# Substitutions in a minibinder against a Burkholderiales response regulator

This site posed a problem of mixed chemistry. Nonpolar side chains lay among acids, amides and hydroxyls, so a binder had to cover the greasy patches while giving any buried polar groups partners in place of water. The target was a response regulator from Burkholderiales, possibly a single domain of it, and the binder was an 80-residue minibinder.

Target sequence: MSSPLSTYIVEDSPVIRENLIATLEELVPLQVVGSAEDESTALRWLAEQGKPCDLMIVDIFLKGGTGLGVLQAAQKLRPLTKKVVLSNFATPDMRRRCLELGADEVFDKSNEIDTLIAWCMQLAGASSTNN

Starting binder: QKTYKKIKKLKKLLKKLKKALKEYPKKSPGGSRAQRRRVRFLFFLIEELEEEMDNDEDDEDVEQRARRVIKNVTDFLKDQ

Predicted starting complex, target first:
């Protein structure tokens, strides 16, 4: 048996955050280990020792700061953590910028949530087969 | 700016889409758990967007996000 994907979520809307957590935990072997509503909270969590995670899900548009800053910090502080962006405004230019900053994938909230779920399922399966 | 008039029209479209999402389980009773979760997520995505539009009736960023959500939810419902 493998552990669920430990996941950290950066999303400033409590309603969206709660529904995303419930959706992911029901459909994917995944456990959300923490969340942040703004960039500064996420940066403090990234800098903490002894808090590993397999996956971060980051919204770019935050009321306090930006998810691009979170991605940039995560690339340096947590290079082994998978990083995906989930955003309402995933233009082609924004997708390119996110990938340049170390995002492994970028998903649109309004039409790619199923794609995010499938991607997380594949990640969970890959982790369970490693020795 | 006249952005507030555009936002008022977008709110009407979002309300129609919310109603269609509410009725979706009745029209597709054999849907998967993932599909039911997507419908619920889209419903709440629209509700949050409506709250943002109520608080900032002439924000062009909110207008653009609303247009994207309307397009994508409309396309989802048309595939059904």
């Amino acid at each position: 048996m493998s552990s669920p994907l430990s996941t950290y979520i950066v999303e400033d809307s409590p309603v969206i955050r709660e529904n995303l957590i419930a959706t992911l935990e029901e459909l994917v072997p995944l456990q959300v280990v923490g969340s942040a509503e703004d960039e500064s909270t996420a940066l403090r969590w990234l800098a903490e020792q002894g808090k590993p995670c397999d996956l971060m899900i980051v919204d770019i548009f935050l009321k306090g700061g930006t998810g691009l800053g979170v991605l940039q910090a995560a690339q340096k502080l947590r290079p082994l953590t998978k990083k995906v962006v989930l955003s309402n405004f995933a233009t082609p230019d924004m997708r390119r910028r996110c990938l340049e900053l170390g995002a492994d994938e970028v998903f649109d909230k309004s039409n790619e949530i199923d794609t995010l779920i499938a991607w997380c399922m594949q990640l969970a399966g890959a982790s369970s087969t490693n020795n | 700016q006249k952005t507030y008039k555009k936002i008022k029209k977008l709110k009407k479209l979002l309300k129609k889409l919310k109603k269609a999402l509410k009725e979706y389980p009745k029209k597709s009773p054999g849907g998967s758990r993932a599909q039911r979760r997507r419908v619920r997520f889209l419903f709440f995505l629209i509700e949050e967007l409506e709250e943002e539009m109520d608080n900032d009736e002439d924000d062009e960023d909110v207008e653009q996000r609303a247009r994207r959500v309307i397009k994508n939810v409309t396309d989802f419902l048309k595939d059904q």

All structures and outcomes here were computed by prediction, and none was measured in an assay.

The binder initially met the target through its second helix, including positions 33 to 48, and its third, including positions 64 to 72. Each trial modified the baseline, meaning the best design so far.

## Trial 1: L to V at position 45

Binder L45, in the second helix, rested against target I16, K109 and S110. With valine there, predicted affinity fell, so the baseline stood. V45 reached only K109, and binder E48 traded its hydrogen bond with target S13 for links to N88 and K109. The shorter branch probably gave up useful packing in this setting.

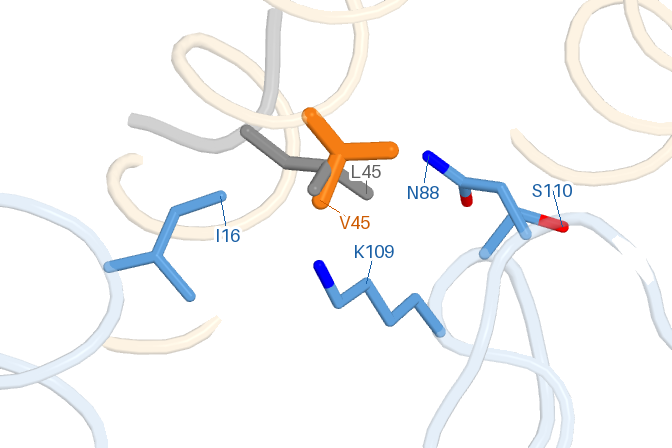
L to V at position 45 near target I16, K109 and S110, with the old side chain gray, the new one orange and target residues blue. Each close-up shows one of several predicted models, with close polar atoms joined by dashes; the description keeps to bonds found in a majority of the models.

## Trial 2: R to K at position 33, F to L at 41, F to N at 44

Binder R33 formed a salt bridge with target E26, F41 touched target I16, L20, K109 and I113, and F44 lay on target V15 and N19. The predicted effect on affinity was detrimental, and the variant was dropped. It could not be placed reliably on the target. Removing both rings may have cost nonpolar coverage, but no substitution could be blamed individually.

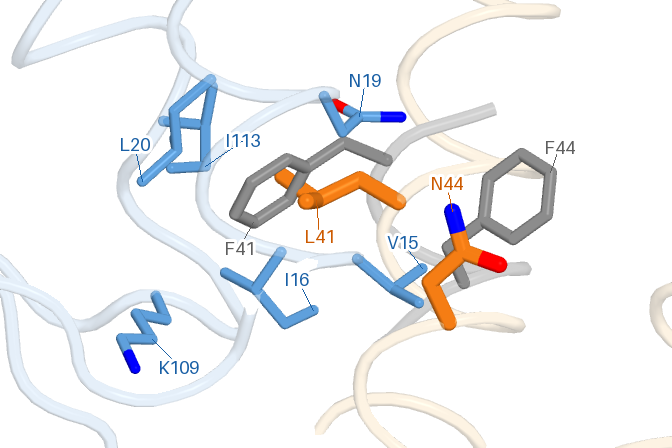
F to L at position 41 and F to N at 44 near target V15, I16, N19 and I113.

## Trial 3: R to S at position 37

Binder R37 stretched across target A22, T23 and L27 and paired with E26. With serine, binding was likely to be poorer, and arginine stayed. S37 touched only T23, presumably lacking both the reach and the charge to engage the glutamate.

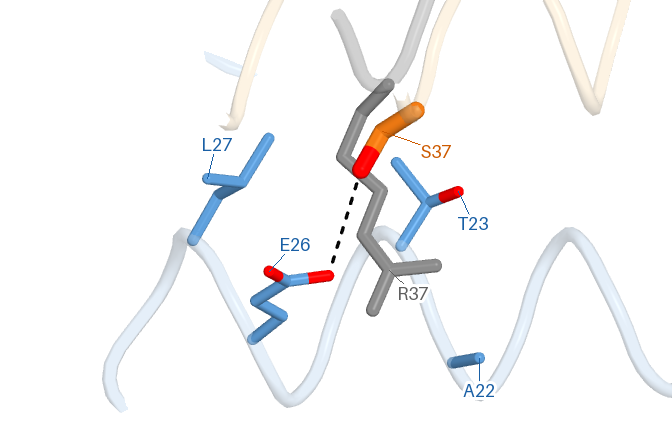
R to S at position 37 near target A22, T23, E26 and L27.

## Trial 4: N to T at position 72

Binder N72, in the third helix, nestled against target S110 and N111 and hydrogen-bonded to both. Threonine greatly reduced predicted binding and was discarded. No dependable bound arrangement emerged. Although polar, threonine is shorter and branched, and probably could not reproduce the amide's bonding geometry.

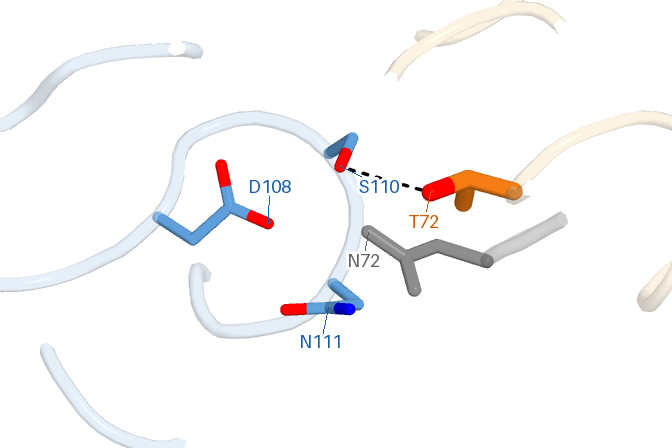
N to T at position 72 near target S110 and N111.

## Trial 5: V to H at position 69

Binder V69 sat against target S110. With histidine, predicted affinity fell steeply, leaving the baseline unchanged. The variant's placement was uncertain, but a ring may have been too bulky so close to the target's loop.

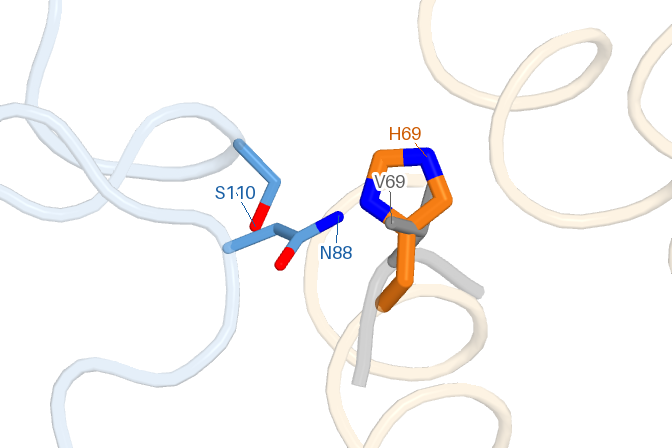
V to H at position 69 near target N88 and S110.

## Trial 6: R to E at position 33, L to E at 42, E to Y at 48

Binder R33 paired with target E26, L42 touched target S110, and E48 hydrogen-bonded to target S13 while contacting I16. The expected effect was strongly detrimental, and none was kept. The model found no convincing complex. Charge repulsion, a buried acid or the bulky tyrosine could each have contributed.

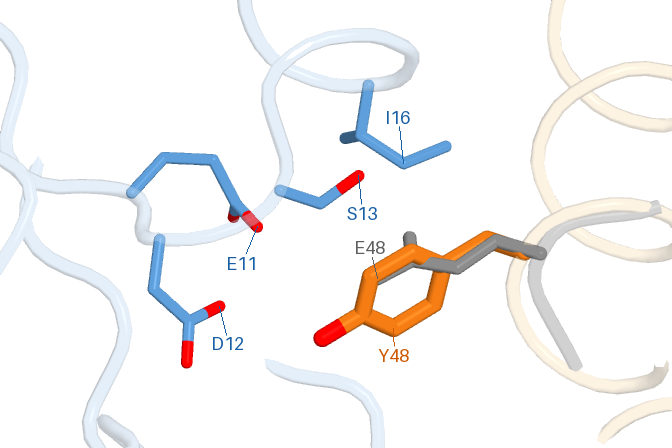
E to Y at position 48 near target E11, D12, S13 and I16, with the variant laid onto the earlier design's pose.

## Trial 7: A to M at position 34, F to L at 44, E to D at 48

Binder A34 only grazed target L27, F44 covered target V15 and N19, and E48 engaged target S13 and I16. With these substitutions, binding was likely to be better, and all three entered the baseline.

M34 reached target L27 and D114, L44 preserved the phenylalanine's contacts, and D48 kept the hydrogen bond to S13. Elsewhere, binder R65 gained target F61, while binder R37 lost A22 and T23. Methionine's reach or a closer fit of the smaller residues might have helped, but their contributions could not be separated.

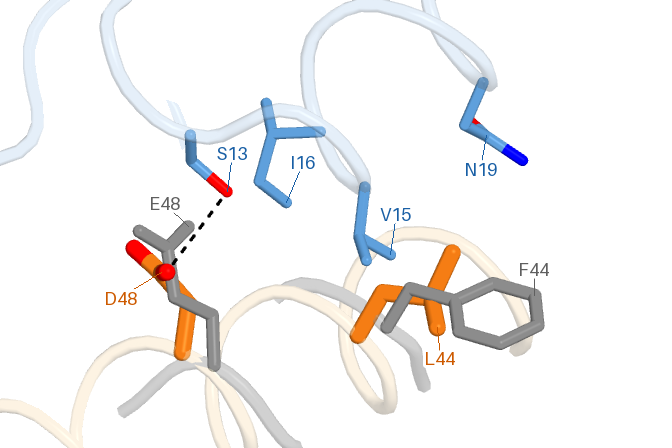
F to L at position 44 and E to D at 48 near target S13, V15, I16 and N19.

## Trial 8: R to N at position 68

Binder R68, in the third helix, formed a salt bridge with target D108 and a hydrogen bond to the A90 backbone, close to target R95. Asparagine boosted predicted binding and was carried forward.

N68 hydrogen-bonded to target N88, D108 and S110. A neutral amide can both donate and accept hydrogen bonds, and it avoided the like-charge repulsion from R95. Together these gains apparently outweighed the salt bridge.

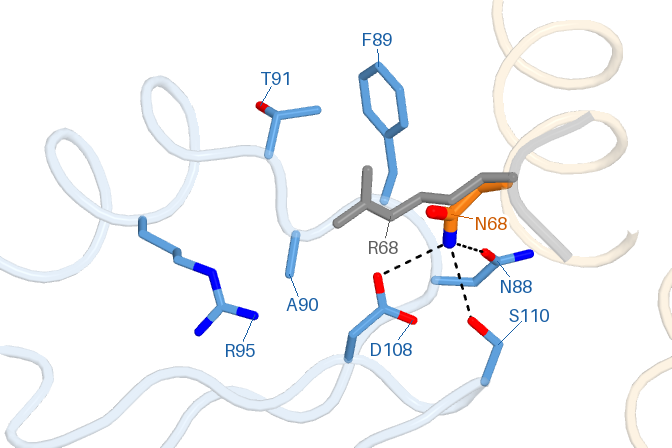
R to N at position 68 near target N88, R95, D108 and S110.

## Trial 9: F to T at position 41, Q to W at 64, V to Y at 69

Binder F41 now contacted target I16, K109 and I113, Q64 touched target F89, and V69 brushed target N88 and S110. Predicted affinity dropped sharply, and the set was rejected.

T41 hydrogen-bonded to target N19 and retained I113, but lost I16 and K109. W64 lay on target F89 and T91, and Y69 on N88 and S110. Lost coverage at 41 or crowding at 69 was plausible, though neither was isolated here.

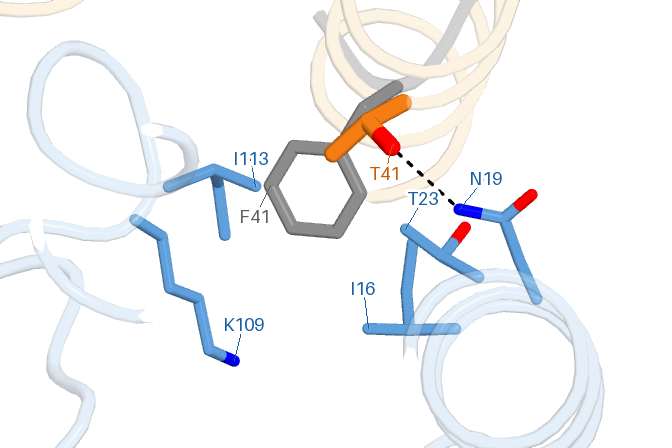
F to T at position 41 near target I16, N19, K109 and I113.

## Trial 10: L to K at position 49

Binder L49, in the second helix, made glancing contact with target N88. Lysine's predicted effect was detrimental, so leucine remained. K49 met N88 more fully, but binder D48 lost target S13 and I16, and binder R37 lost target L27. The substitution may have unsettled the helix's fit.

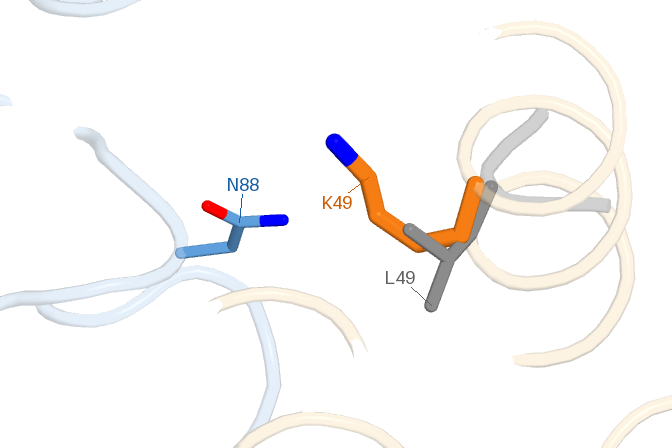
L to K at position 49 near target N88.

## Trial 11: F to Y at position 41

Binder F41 lay against target I16, K109 and I113. With tyrosine, binding was expected to be poorer, and the baseline held. Y41 kept K109 and I113 but lost I16, while binder M34 gained target D114 and I117. The added hydroxyl probably suited this largely nonpolar patch poorly.

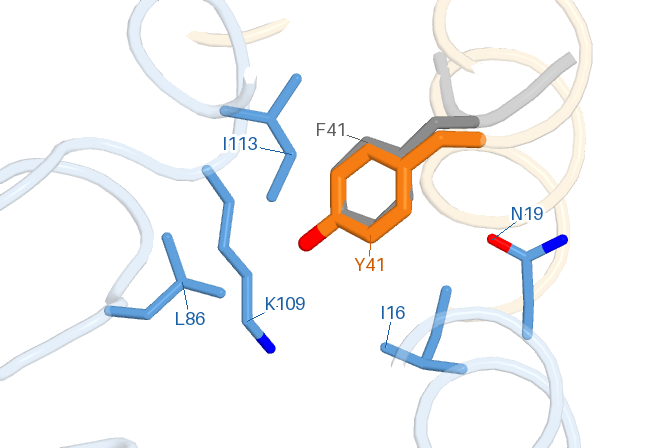
F to Y at position 41 near target I16, K109 and I113.

## Trial 12: L to V at position 45

In the current baseline, binder L45 touched target K109 and S110. Here valine boosted predicted binding and was adopted.

V45 again contacted only K109. Binder E51 gained a salt bridge with target K63 and binder V69 settled onto target S110, although binder D48 lost its hydrogen bond to target S13. This substitution had fared worse in trial 1, when leucine also reached I16. With that contact already gone, shortening the side chain perhaps cost less and let neighbors fit better.

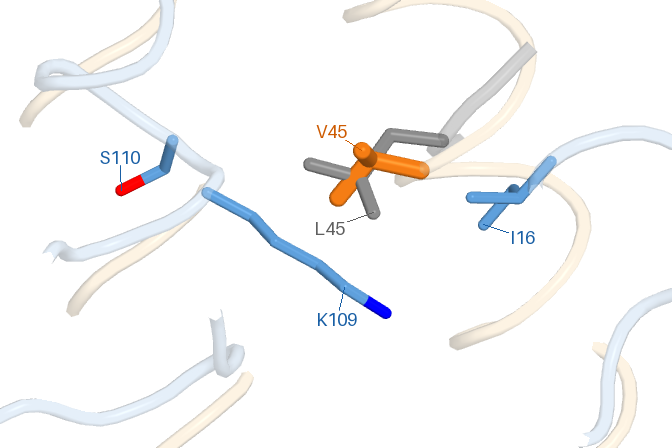
L to V at position 45 near target I16, K109 and S110.

## Trial 13: Q to E at position 64

Binder Q64 by now had no persistent target contact. With glutamate, predicted affinity held roughly steady, and the baseline was retained. E64 skimmed target A90 and T91, probably too lightly to matter. Binder R38 lost its salt bridge to target D114 without evident cost.

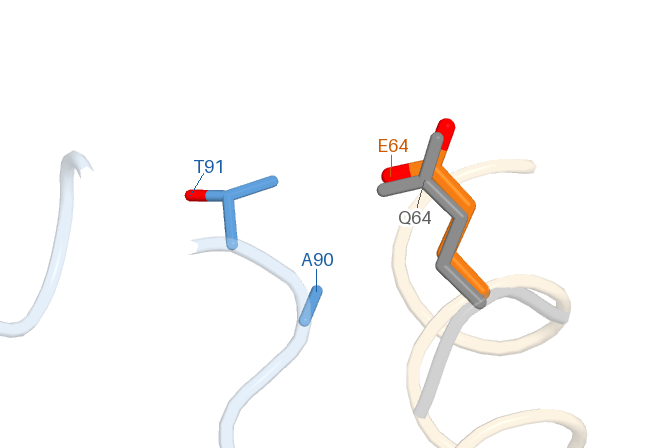
Q to E at position 64 near target A90 and T91.

## Trial 14: F to D at position 41

Binder F41 rested on target K109 and I113. Aspartate's predicted effect was severely detrimental, and it was not kept. The binder docked differently, with D41 touching target L68 and pairing with target R97. Burying a carboxylate on the original patch was probably too costly.

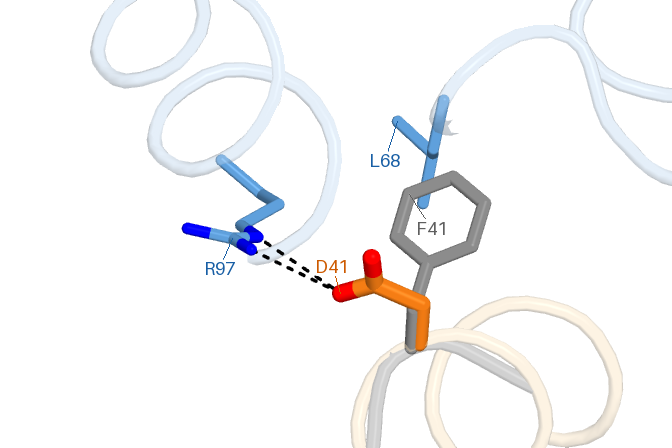
F to D at position 41 near target L68 and R97, with the old binder laid onto the new pose.

## Trial 15: R to H at position 33

Binder R33 still paired with target E26. With histidine, binding was likely to be comparable, so the baseline stayed. H33 made no lasting contact, suggesting that this salt bridge added little, perhaps because binder R37 also served E26.

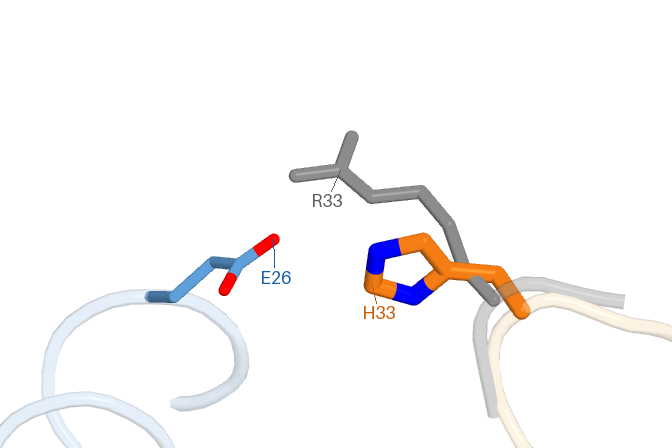
R to H at position 33 near target E26.

## Trial 16: Q to V at position 35

Binder Q35, in the second helix, had no stable target contact. Valine did not appreciably alter predicted binding and was not adopted. V35 also stayed clear of the target, which probably explained the indifference, although binder R38 gained a hydrogen bond to the backbone of target N111.

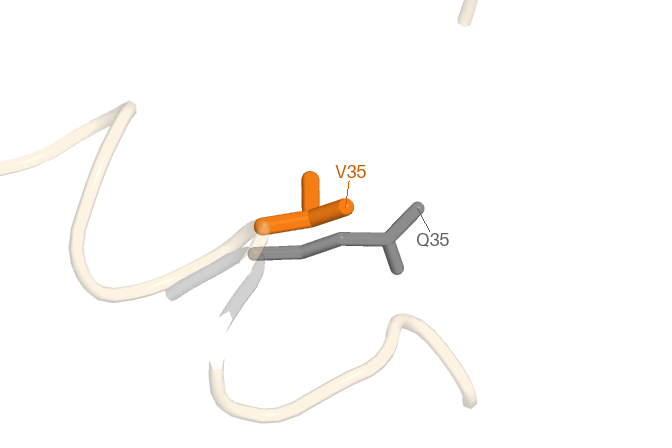
Q to V at position 35, with no target residue close enough to be drawn.

## The resulting design

The best design came from trial 12 and carried M34, L44, V45, D48 and N68. It was predicted to bind far better than the starting design, with a confidently modelled interface.

Final binder: QKTYKKIKKLKKLLKKLKKALKEYPKKSPGGSRMQRRRVRFLFLVIEDLEEEMDNDEDDEDVEQRARNVIKNVTDFLKDQ

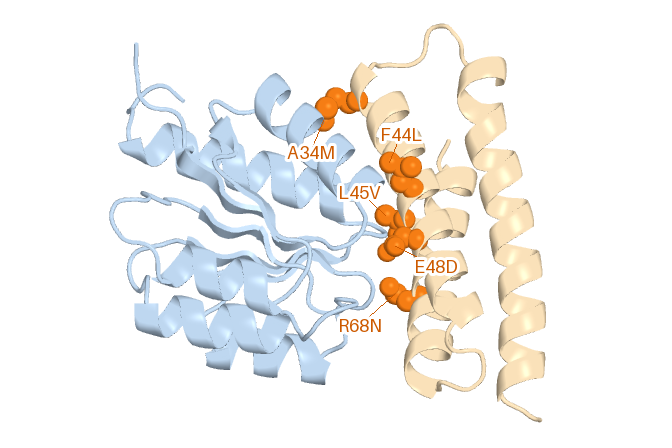
The final complex, with the target pale blue, the binder pale orange and side chains that differ from the start as orange spheres.

## What this target wants from a binder

On the binder's second helix, the predictions favored nonpolar coverage: phenylalanine at 41 against target K109 and I113, with leucine sufficient at 44 over target V15, I16 and N19. Valine at 45 was preferred only after other substitutions. A long, positive side chain at 37 suited target E26, whereas the salt bridge from 33 appeared dispensable.

On the third helix, they favored asparagines at 68 and 72, hydrogen-bonding to target D108, S110 and N111, with compact valine at 69 between them. Binder R65 covered target F61, N88 and F89, but was never varied.

The predictions argued against a hydroxyl or acid at binder position 41, serine at 37, lysine at 49, a ring at 69 and threonine at 72. Positions 35 and 64 tolerated the single substitutions tried, without predicted gain.